Minibinder mutants against prophage minor tail protein Z

The target is prophage minor tail protein Z, from Bacillales.

Target sequence: MIEINMHHAEELERLFSRTPKEARKVIARAVNRSAVSARAKASQEIRSKYIIRASDVKSAIKLDKANPSKLSAQVRASGPVIPLMKFDVTPTKPNDMKVRARVKKGGGRKTIQRGFVANMGNSHTNIFKRVGDRRLPIKGLYGPSIAQMMGEATIIANVTNHAQETLDRRLMHELNRLLYGG

Starting binder sequence: MKTSNARIIKLIALLIEIKKKAKPVNRDDPDVKEFIELFDEMEKSGKDDDEDLDELIEIAERYLERYEKEEKQ

This is the structural model for those sequences.
């Protein structure tokens, strides 16, 4: 989880509680612009490392916005582990070929021993394995969730740094606007 | 975490308060001229140095104090 945080020091927390309503509106606007940019950065960082559809990433990353009563925002990733089929997989349809998969960019696909592609009759094609020696039961295979991807140390660091730089710029923009605007 | 964000936030609050209380802001005031000059230098450098921000805060606080006395009286 990533958060645009203005509460790293006790002094910042006291400042926010004593800030006039008009100022809190201005600050909330800057925080929210930074949070929107941070969500976009998180998506970009995830897709630079993982072979996954943008729509699946976008749907898992939520934004909790700031307002004058709450001068912090959070970019949060949530949701279940992702079916392995949604990553880089061959074959894409049921057949007798060996299943090969790759989750992260870089490196090659790896063979999934005893794996097979199947469609469950409800448009949920995935990669499965048999649990035991019998034909049934079977279990679906999964890669990491979007939250697990975003929690990677490098991704968290890059998104956090981007958010802080963006917040600085947005706050300076508001200061310039107050001084010279209108 | 950058401490400059807290300073910029404080400046925003101070400027809003000044605009409310010092109607109109006297652009010929030495404190106002000093503030603008320092702010412009800071923006040209592309850096918001903590020392520069602290000086801006001090100037803004000094200016605001004059008008807070008027409000009480």
């Amino acid at each position: 989880m990533i958060e645009i945080n203005m509460h790293h020091a006790e002094e910042l927390e006291r400042l926010f509680s004593r800030t006039p309503k008009e100022a809190r509106k201005v600050i909330a606007r800057a925080v929210n612009r930074s949070a929107v940019s941070a969500r976009a950065k998180a998506s970009q960082e995830i897709r630079s490392k993982y072979i996954i559809r943008a729509s699946d990433v976008k749907s898992a990353i939520k934004l909790d916005k700031a307002n004058p009563s709450k001068l912090s925002a959070q970019v949060r990733a949530s949701g279940p582990v992702i079916p392995l089929m949604k990553f880089d997989v061959t074959p894409t349809k049921p057949n007798d070929m060996k299943v090969r998969a790759r989750v992260k960019k870089g490196g090659g696909r790896k063979t999934i021993q005893r794996g097979f592609v199947a469609n469950m009759g409800n448009s949920h094609t995935n990669i499965f394995k048999r649990v035991g020696d019998r034909r049934l039961p079977i279990k679906g295979l999964y890669g990491p969730s979007i939250a697990q991807m975003m929690g990677e140390a490098t991704i968290i660091a890059n998104v956090t740094n981007h958010a802080q730089e963006t917040l600085d710029r947005r706050l300076m923009h508001e200061l310039n606007r107050l001084l010279y605007g209108g | 975490m950058k401490t400059s964000n807290a300073r910029i936030i404080k400046l925003i609050a101070l400027l809003i308060e000044i605009k409310k209380k010092a109607k109109p802001v006297n652009r010929d005031d030495p404190d106002v001229k000093e503030f603008i000059e320092l702010f412009d230098e800071m923006e040209k450098s592309g850096k918001d140095d903590d020392e520069d921000l602290d000086e801006l805060i001090e100037i803004a606080e000094r200016y605001l104090e004059r008008y807070e006395k008027e409000e009480k009286q």

Every structure here is a computed model, and every statement about binding is a prediction drawn from such models rather than a measurement.

1. If I to H at position 16 and E to P at position 17 are applied to the binder, predicted binding falls far below that of the starting design, which serves as the reference. Both positions lie in the binder's first helix, where I16 rests against target E22, A23 and L178, and E17 has no lasting contact. The mutant cannot be placed on the target with confidence, so it offers no new contacts to inspect. Histidine puts a polar ring where a hydrophobic side chain fits, and proline, lacking a backbone NH, tends to break a helix. Either could be responsible, and neither replacement is kept.

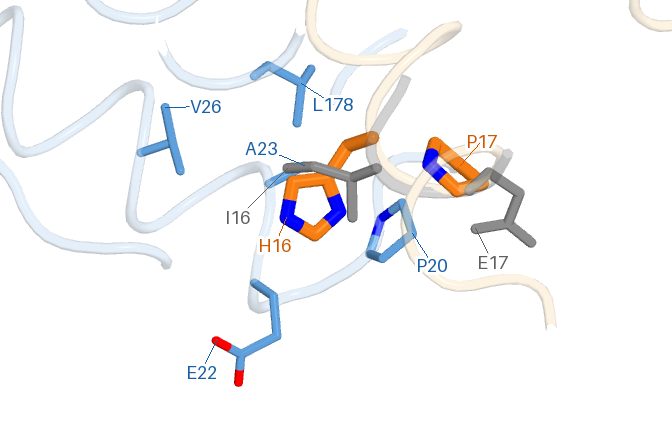
I to H at position 16 and E to P at position 17 near target P20, E22, A23, V26 and L178, with old side chains in gray, new ones in orange and target residues in blue. The close-ups each come from a single predicted structure, whose polar contacts are dashed; only those that persist from model to model count as bonds in the text.

2. The mutant with I to R at position 12 is one to drop, as it is predicted to bind far worse than the reference. Binder I12 reaches from the first helix into a hydrophobic patch formed by target V26, L171, L175 and L178. With arginine there, no reliable bound arrangement emerges. The likely reason is that a long, charged side chain must give up its water to sit among residues that cannot compensate its charge.

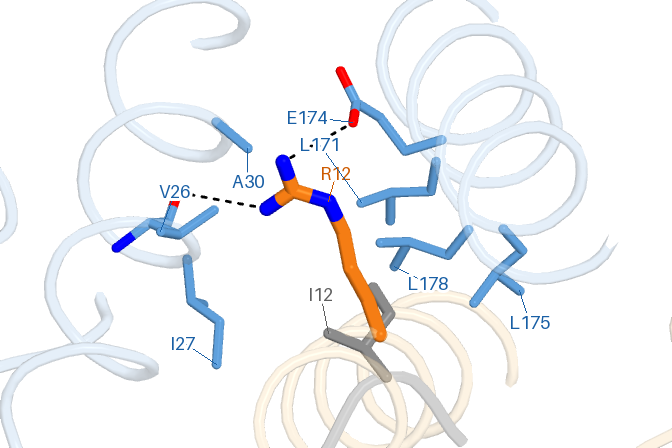
I to R at position 12, with target residues including V26, I27, L171, L175 and L178.

3. As long as K to R at position 2 and V to I at position 25 are included, the binder is expected to outbind the reference. Both are loop positions. Binder K2 forms a salt bridge with target D168, whereas R2 lies against target Q164. Nearby, binder S4 gains a hydrogen bond to target D168, and binder N5 now meets target L167. Position 25 makes no steady contact as either valine or isoleucine. The contacts suggest a better seated N-terminus, although neither replacement is tested alone. Both are carried forward in the new reference.

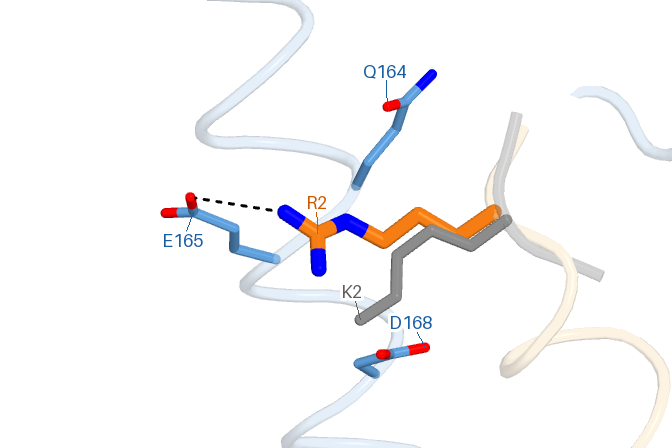
K to R at position 2, with target Q164, E165 and D168.

4. The mutant assessed here has N to Q at position 5, and its predicted binding is stronger than that of the reference. Near the start of the first helix, binder N5 touches target L167 and L171. Q5 keeps those contacts, leans on target D168, and hydrogen bonds to target Q164 and D168 as well as to the backbone of Q164. Glutamine is one methylene longer, which probably brings the same amide group within reach of these partners. Binder R2 also gains a salt bridge to target D168, while binder S4 loses its bond to that residue and binder I12 loses contact with target L171. This mutant becomes the reference.

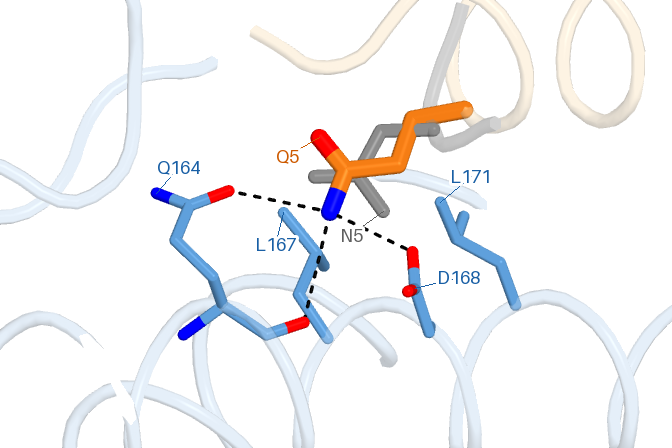
N to Q at position 5, with target Q164, L167, D168 and L171.

5. If I to L at position 8 and E to Y at position 43 are applied, computed binding goes up. In the first helix, binder L8 keeps the isoleucine's contacts with target L171 and M172 and adds target D168. In the second helix, binder E43 offers only a hydrogen bond to target N176, while Y43 lies across target M172, H173 and N176 and hydrogen bonds to H173. A broad ring with a polar tip plausibly suits this partly hydrophobic, partly polar surface, but the gain belongs to the pair of replacements. Elsewhere, binder S4 regains its bond to target D168, binder D48 comes against that same aspartate, and binder R27 bonds to the backbone of target L179. Binder F39 loses touch with target M172 and Y180. Both replacements pass into the reference.

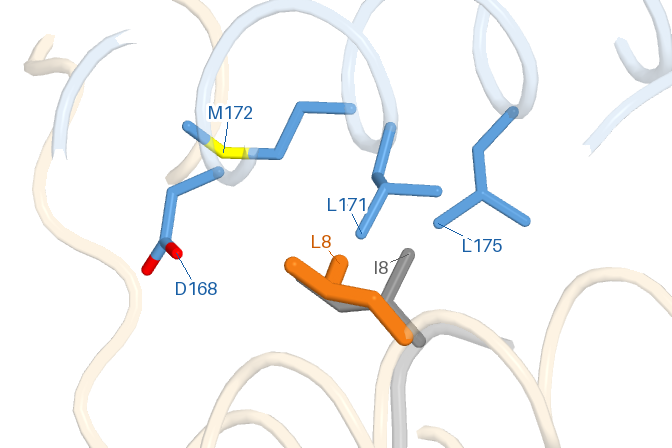
I to L at position 8, with target D168, L171, M172 and L175.

6. The mutant with K to F at position 10 and Y to N at position 43 is dropped, with modeled binding worse than the reference. In the first helix, binder K10 has no steady partner, and F10 reaches target L12 and L15. Binder N43 hydrogen bonds to target N176 but gives up the tyrosine's hold on target M172 and H173. Binder F39 recovers target M172 and Y180, while binder S4 and D48 lose their contacts with target D168, and D48 also leaves target M172. Losing the ring at position 43 may outweigh the added contacts, though a cost from F10 cannot be excluded.

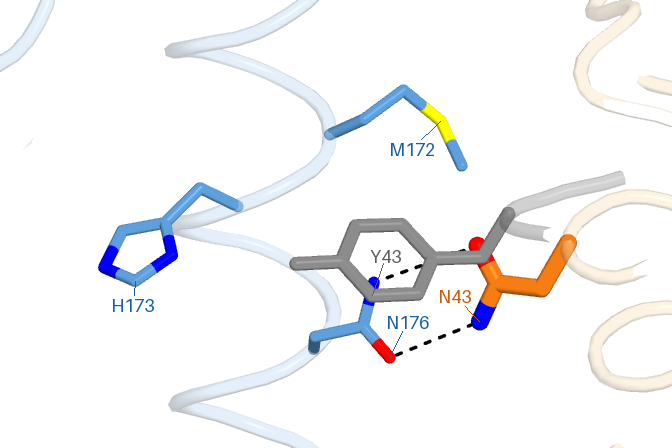
Y to N at position 43, with target M172, H173 and N176.

7. With L to M at position 8 and I to V at position 16 included, the binder is predicted to track the reference closely. Binder M8 covers target D168, L171 and M172 as leucine does, and extends to target L175. The smaller binder V16 still meets target E22, A23 and L178. Binder I12 and K19 gain packing against target I27 and L178, respectively, but binder L15 slips off target L175, and the hydrogen bonds from binder S4 and R27 disappear. Both positions seem to tolerate a similar hydrophobic residue. The reference is unchanged.

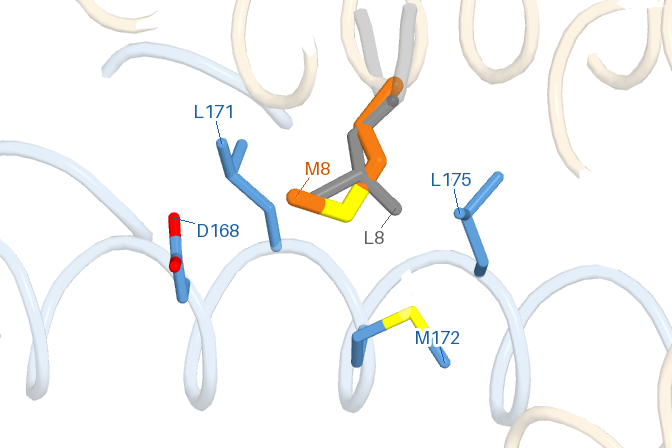
L to M at position 8, with target D168, L171, M172 and L175.

8. Here the mutant carries I to V at position 16 and E to R at position 17, and its computed binding is on par with that of the reference. Binder V16 holds target A23 and L178 but lets go of E22, while binder R17 reaches target P20, a loop residue that the glutamate does not engage. Binder I12 and K19 again pick up target I27 and L178, and binder D48 no longer presses on target D168. Valine now appears in two neutral mutants, which suggests that hydrophobic character matters more at position 16 than one methyl group. Neither replacement is adopted.

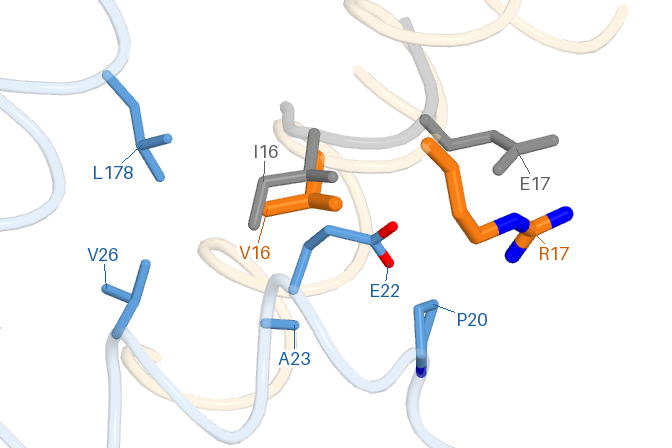
I to V at position 16 and E to R at position 17, with target P20, E22, A23, V26 and L178.

9. If D to Y at position 48 is applied, predicted binding stays flat. Binder D48 sits in a loop against target D168 and M172, placing two negative charges close together. Y48 removes that pairing and touches only target M172, which gains a contact from binder F39 and loses one from binder M42. Relieving a repulsion might be expected to help, and the contacts do not show why it makes no difference here. The reference keeps its aspartate.

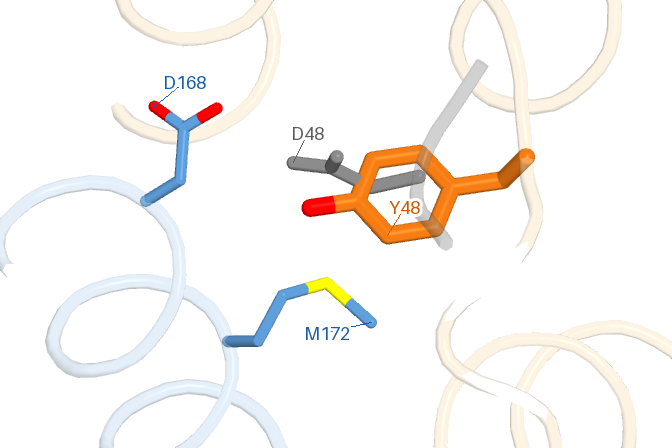
D to Y at position 48, with target D168 and M172.

10. The mutant with E to R at position 17 and K to R at position 44 shows no gain and no loss in predicted binding. These positions lie in the binder's first and second helices, and neither engages the target consistently before or after replacement. Even the charge reversal at position 17 appears to matter little, presumably because the side chain stays mostly in solvent. Neither replacement is retained.

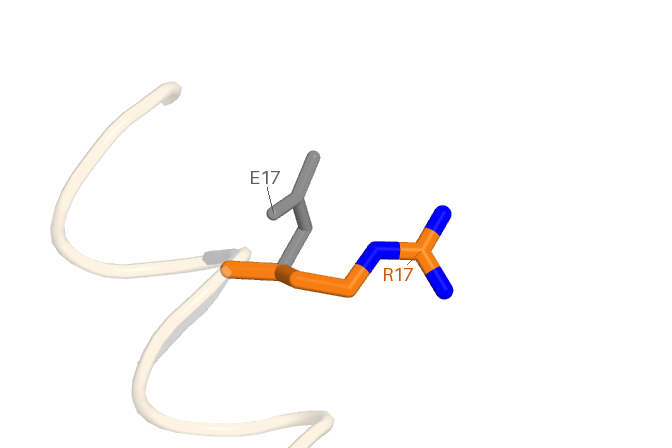
E to R at position 17, with no target residue near enough to be drawn.

11. As long as R to H at position 27 is the only replacement, modeled binding stays close to that of the reference. From its loop, binder R27 donates a hydrogen bond to the backbone of target L179. The shorter H27 finds no steady partner. That bond therefore seems to contribute little, as is common when a flexible side chain can bond just as well to water. Arginine stays in the reference.

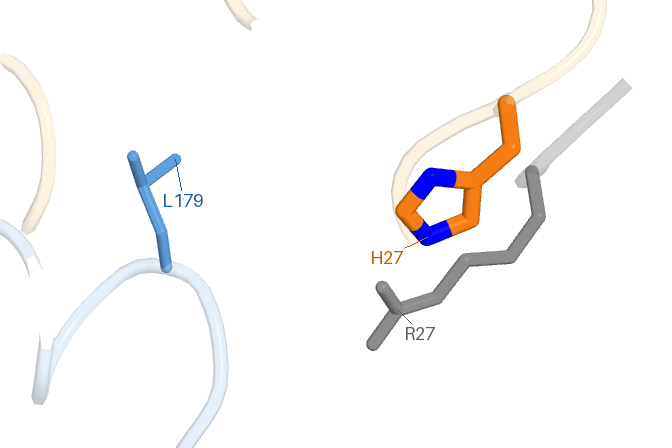
R to H at position 27, with target L179.

12. It is M to Y at position 42 that is assessed here, and predicted binding is weaker than that of the reference. Binder M42, in the second helix, rests against target M172, and so does Y42. The differences appear in its neighbors: binder Y43 no longer lies against target H173, and binder D48 comes away from target D168 and M172. A rigid, bulky ring probably fits this space less well than flexible methionine and displaces the residues around it. The replacement is discarded.

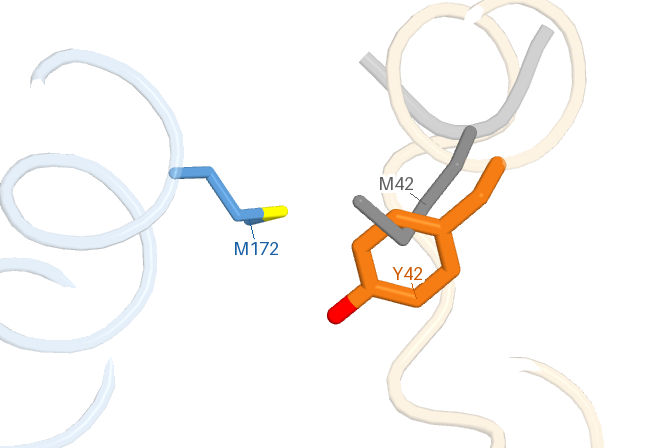
M to Y at position 42, with target M172.

13. If K to T at position 19 and F to S at position 39 are applied, binding is expected to go down. Binder K19, in the first helix, hydrogen bonds to the backbone of target L178, and T19 makes no lasting contact. Binder F39, in the second helix, sits against target L175, N176 and L179, whereas S39 only grazes the two leucines. Binder R27 also loses its bond to target L179, and binder D48 its packing against target D168. Uncovering the hydrophobic surface under the ring is a likely cost, but it cannot be separated from the loss of the lysine. The reference stands.

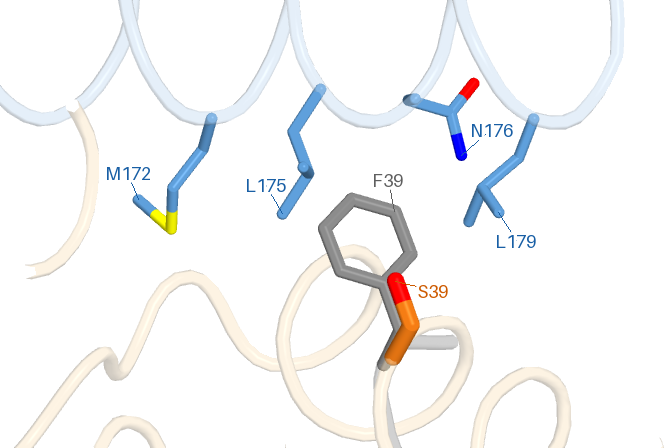
F to S at position 39, with target M172, L175, N176 and L179.

14. The mutant with I to N at position 12 and Y to W at position 43 is set aside, since it is computed to bind worse than the reference. Binder I12 nestles among target A23, V26, L175 and L178. N12 keeps only L175 of these and adds a hydrogen bond to the backbone of target L171. Binder W43 covers the same residues as tyrosine but lacks the hydrogen bond to target H173. Binder I9, I16 and K19 gain contacts with target L15, V26 and L178, respectively, while binder D48 loses its packing. As with arginine at position 12, a polar group seems poorly suited to the hydrophobic patch, though tryptophan may share the blame.

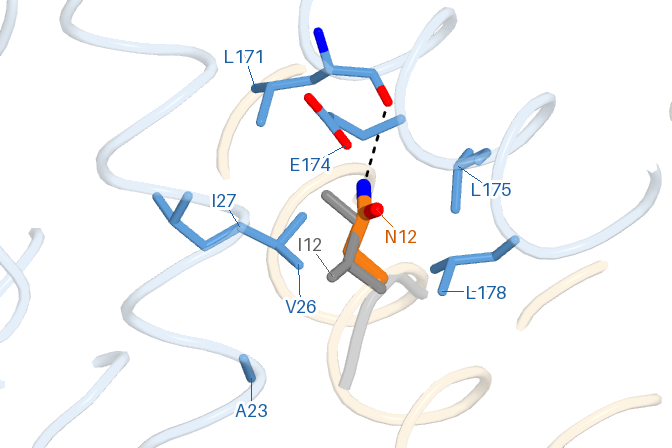
I to N at position 12, with target residues including A23, V26, L171, L175 and L178.

15. With A to L at position 6 included, the binder is predicted to keep level with the reference. Binder A6, in the first helix, only brushes target L12 and L15, and L6 makes similarly faint contact with target E11. The position appears to lie at the rim of the interface, where a larger hydrophobic side chain finds little to bury. Alanine is kept.

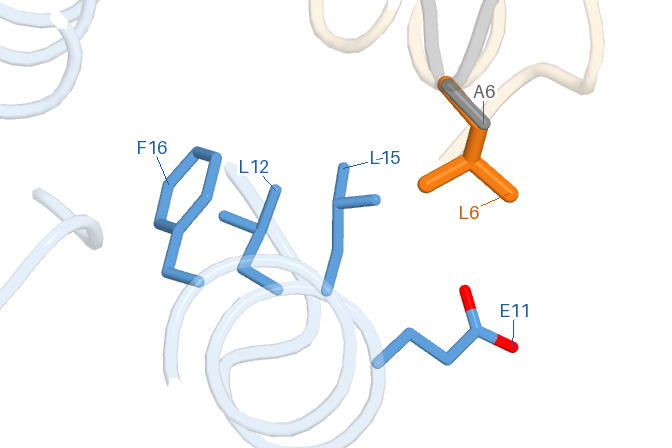
A to L at position 6, with target E11, L12, L15 and F16.

The best design overall is mutant 5. It carries K to R at position 2, N to Q at position 5, I to L at position 8, V to I at position 25 and E to Y at position 43. It is predicted to bind far better than the starting design, and its interface is modeled with confidence.

Final binder sequence: MRTSQARLIKLIALLIEIKKKAKPINRDDPDVKEFIELFDEMYKSGKDDDEDLDELIEIAERYLERYEKEEKQ

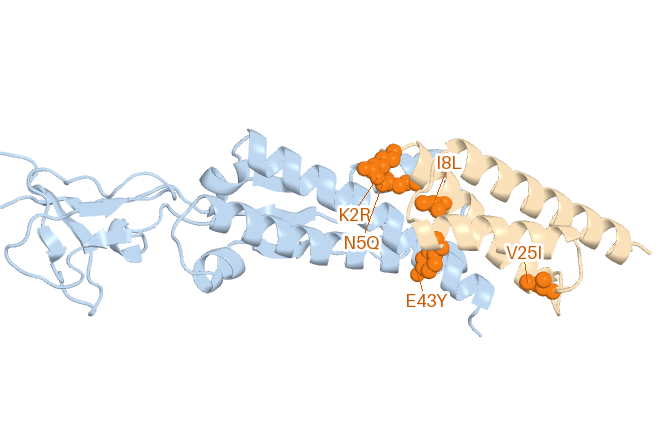
The whole final complex, with the target in pale blue, the binder in pale orange and the side chains that differ from the start as orange spheres.

Against this target, the predictions favor a hydrophobic center with polar contacts at its edges. Binder L8, I9, L11, I12, L15 and I16 form a nonpolar face that covers target L171, M172, L175 and L178 on one helix and target A23, V26 and I27 on another. Binder position 12 does best with isoleucine among the residues tried, while positions 8 and 16 appear to accept methionine and valine. From the binder's second helix, aromatic F35 and F39 extend the cover to target L179, and flexible M42 fits against target M172.

At the edges, the clearest predicted gain comes from glutamine at binder position 5, long enough to hydrogen bond with target Q164 and D168. The models also favor designs with arginine at binder position 2, beside the same target residues, and tyrosine at binder position 43, which both covers and hydrogen bonds to target H173, although each arrives with a second replacement. The replacements tried at binder positions 6, 27, 44 and 48, and arginine at 17, leave predicted binding about the same.

The predictions argue against charged or polar residues at binder position 12 and a bulky ring at 42. On the weaker evidence of paired replacements, they also disfavor histidine at 16 with proline at 17, and small polar residues in place of the binder's rings at 39 and 43.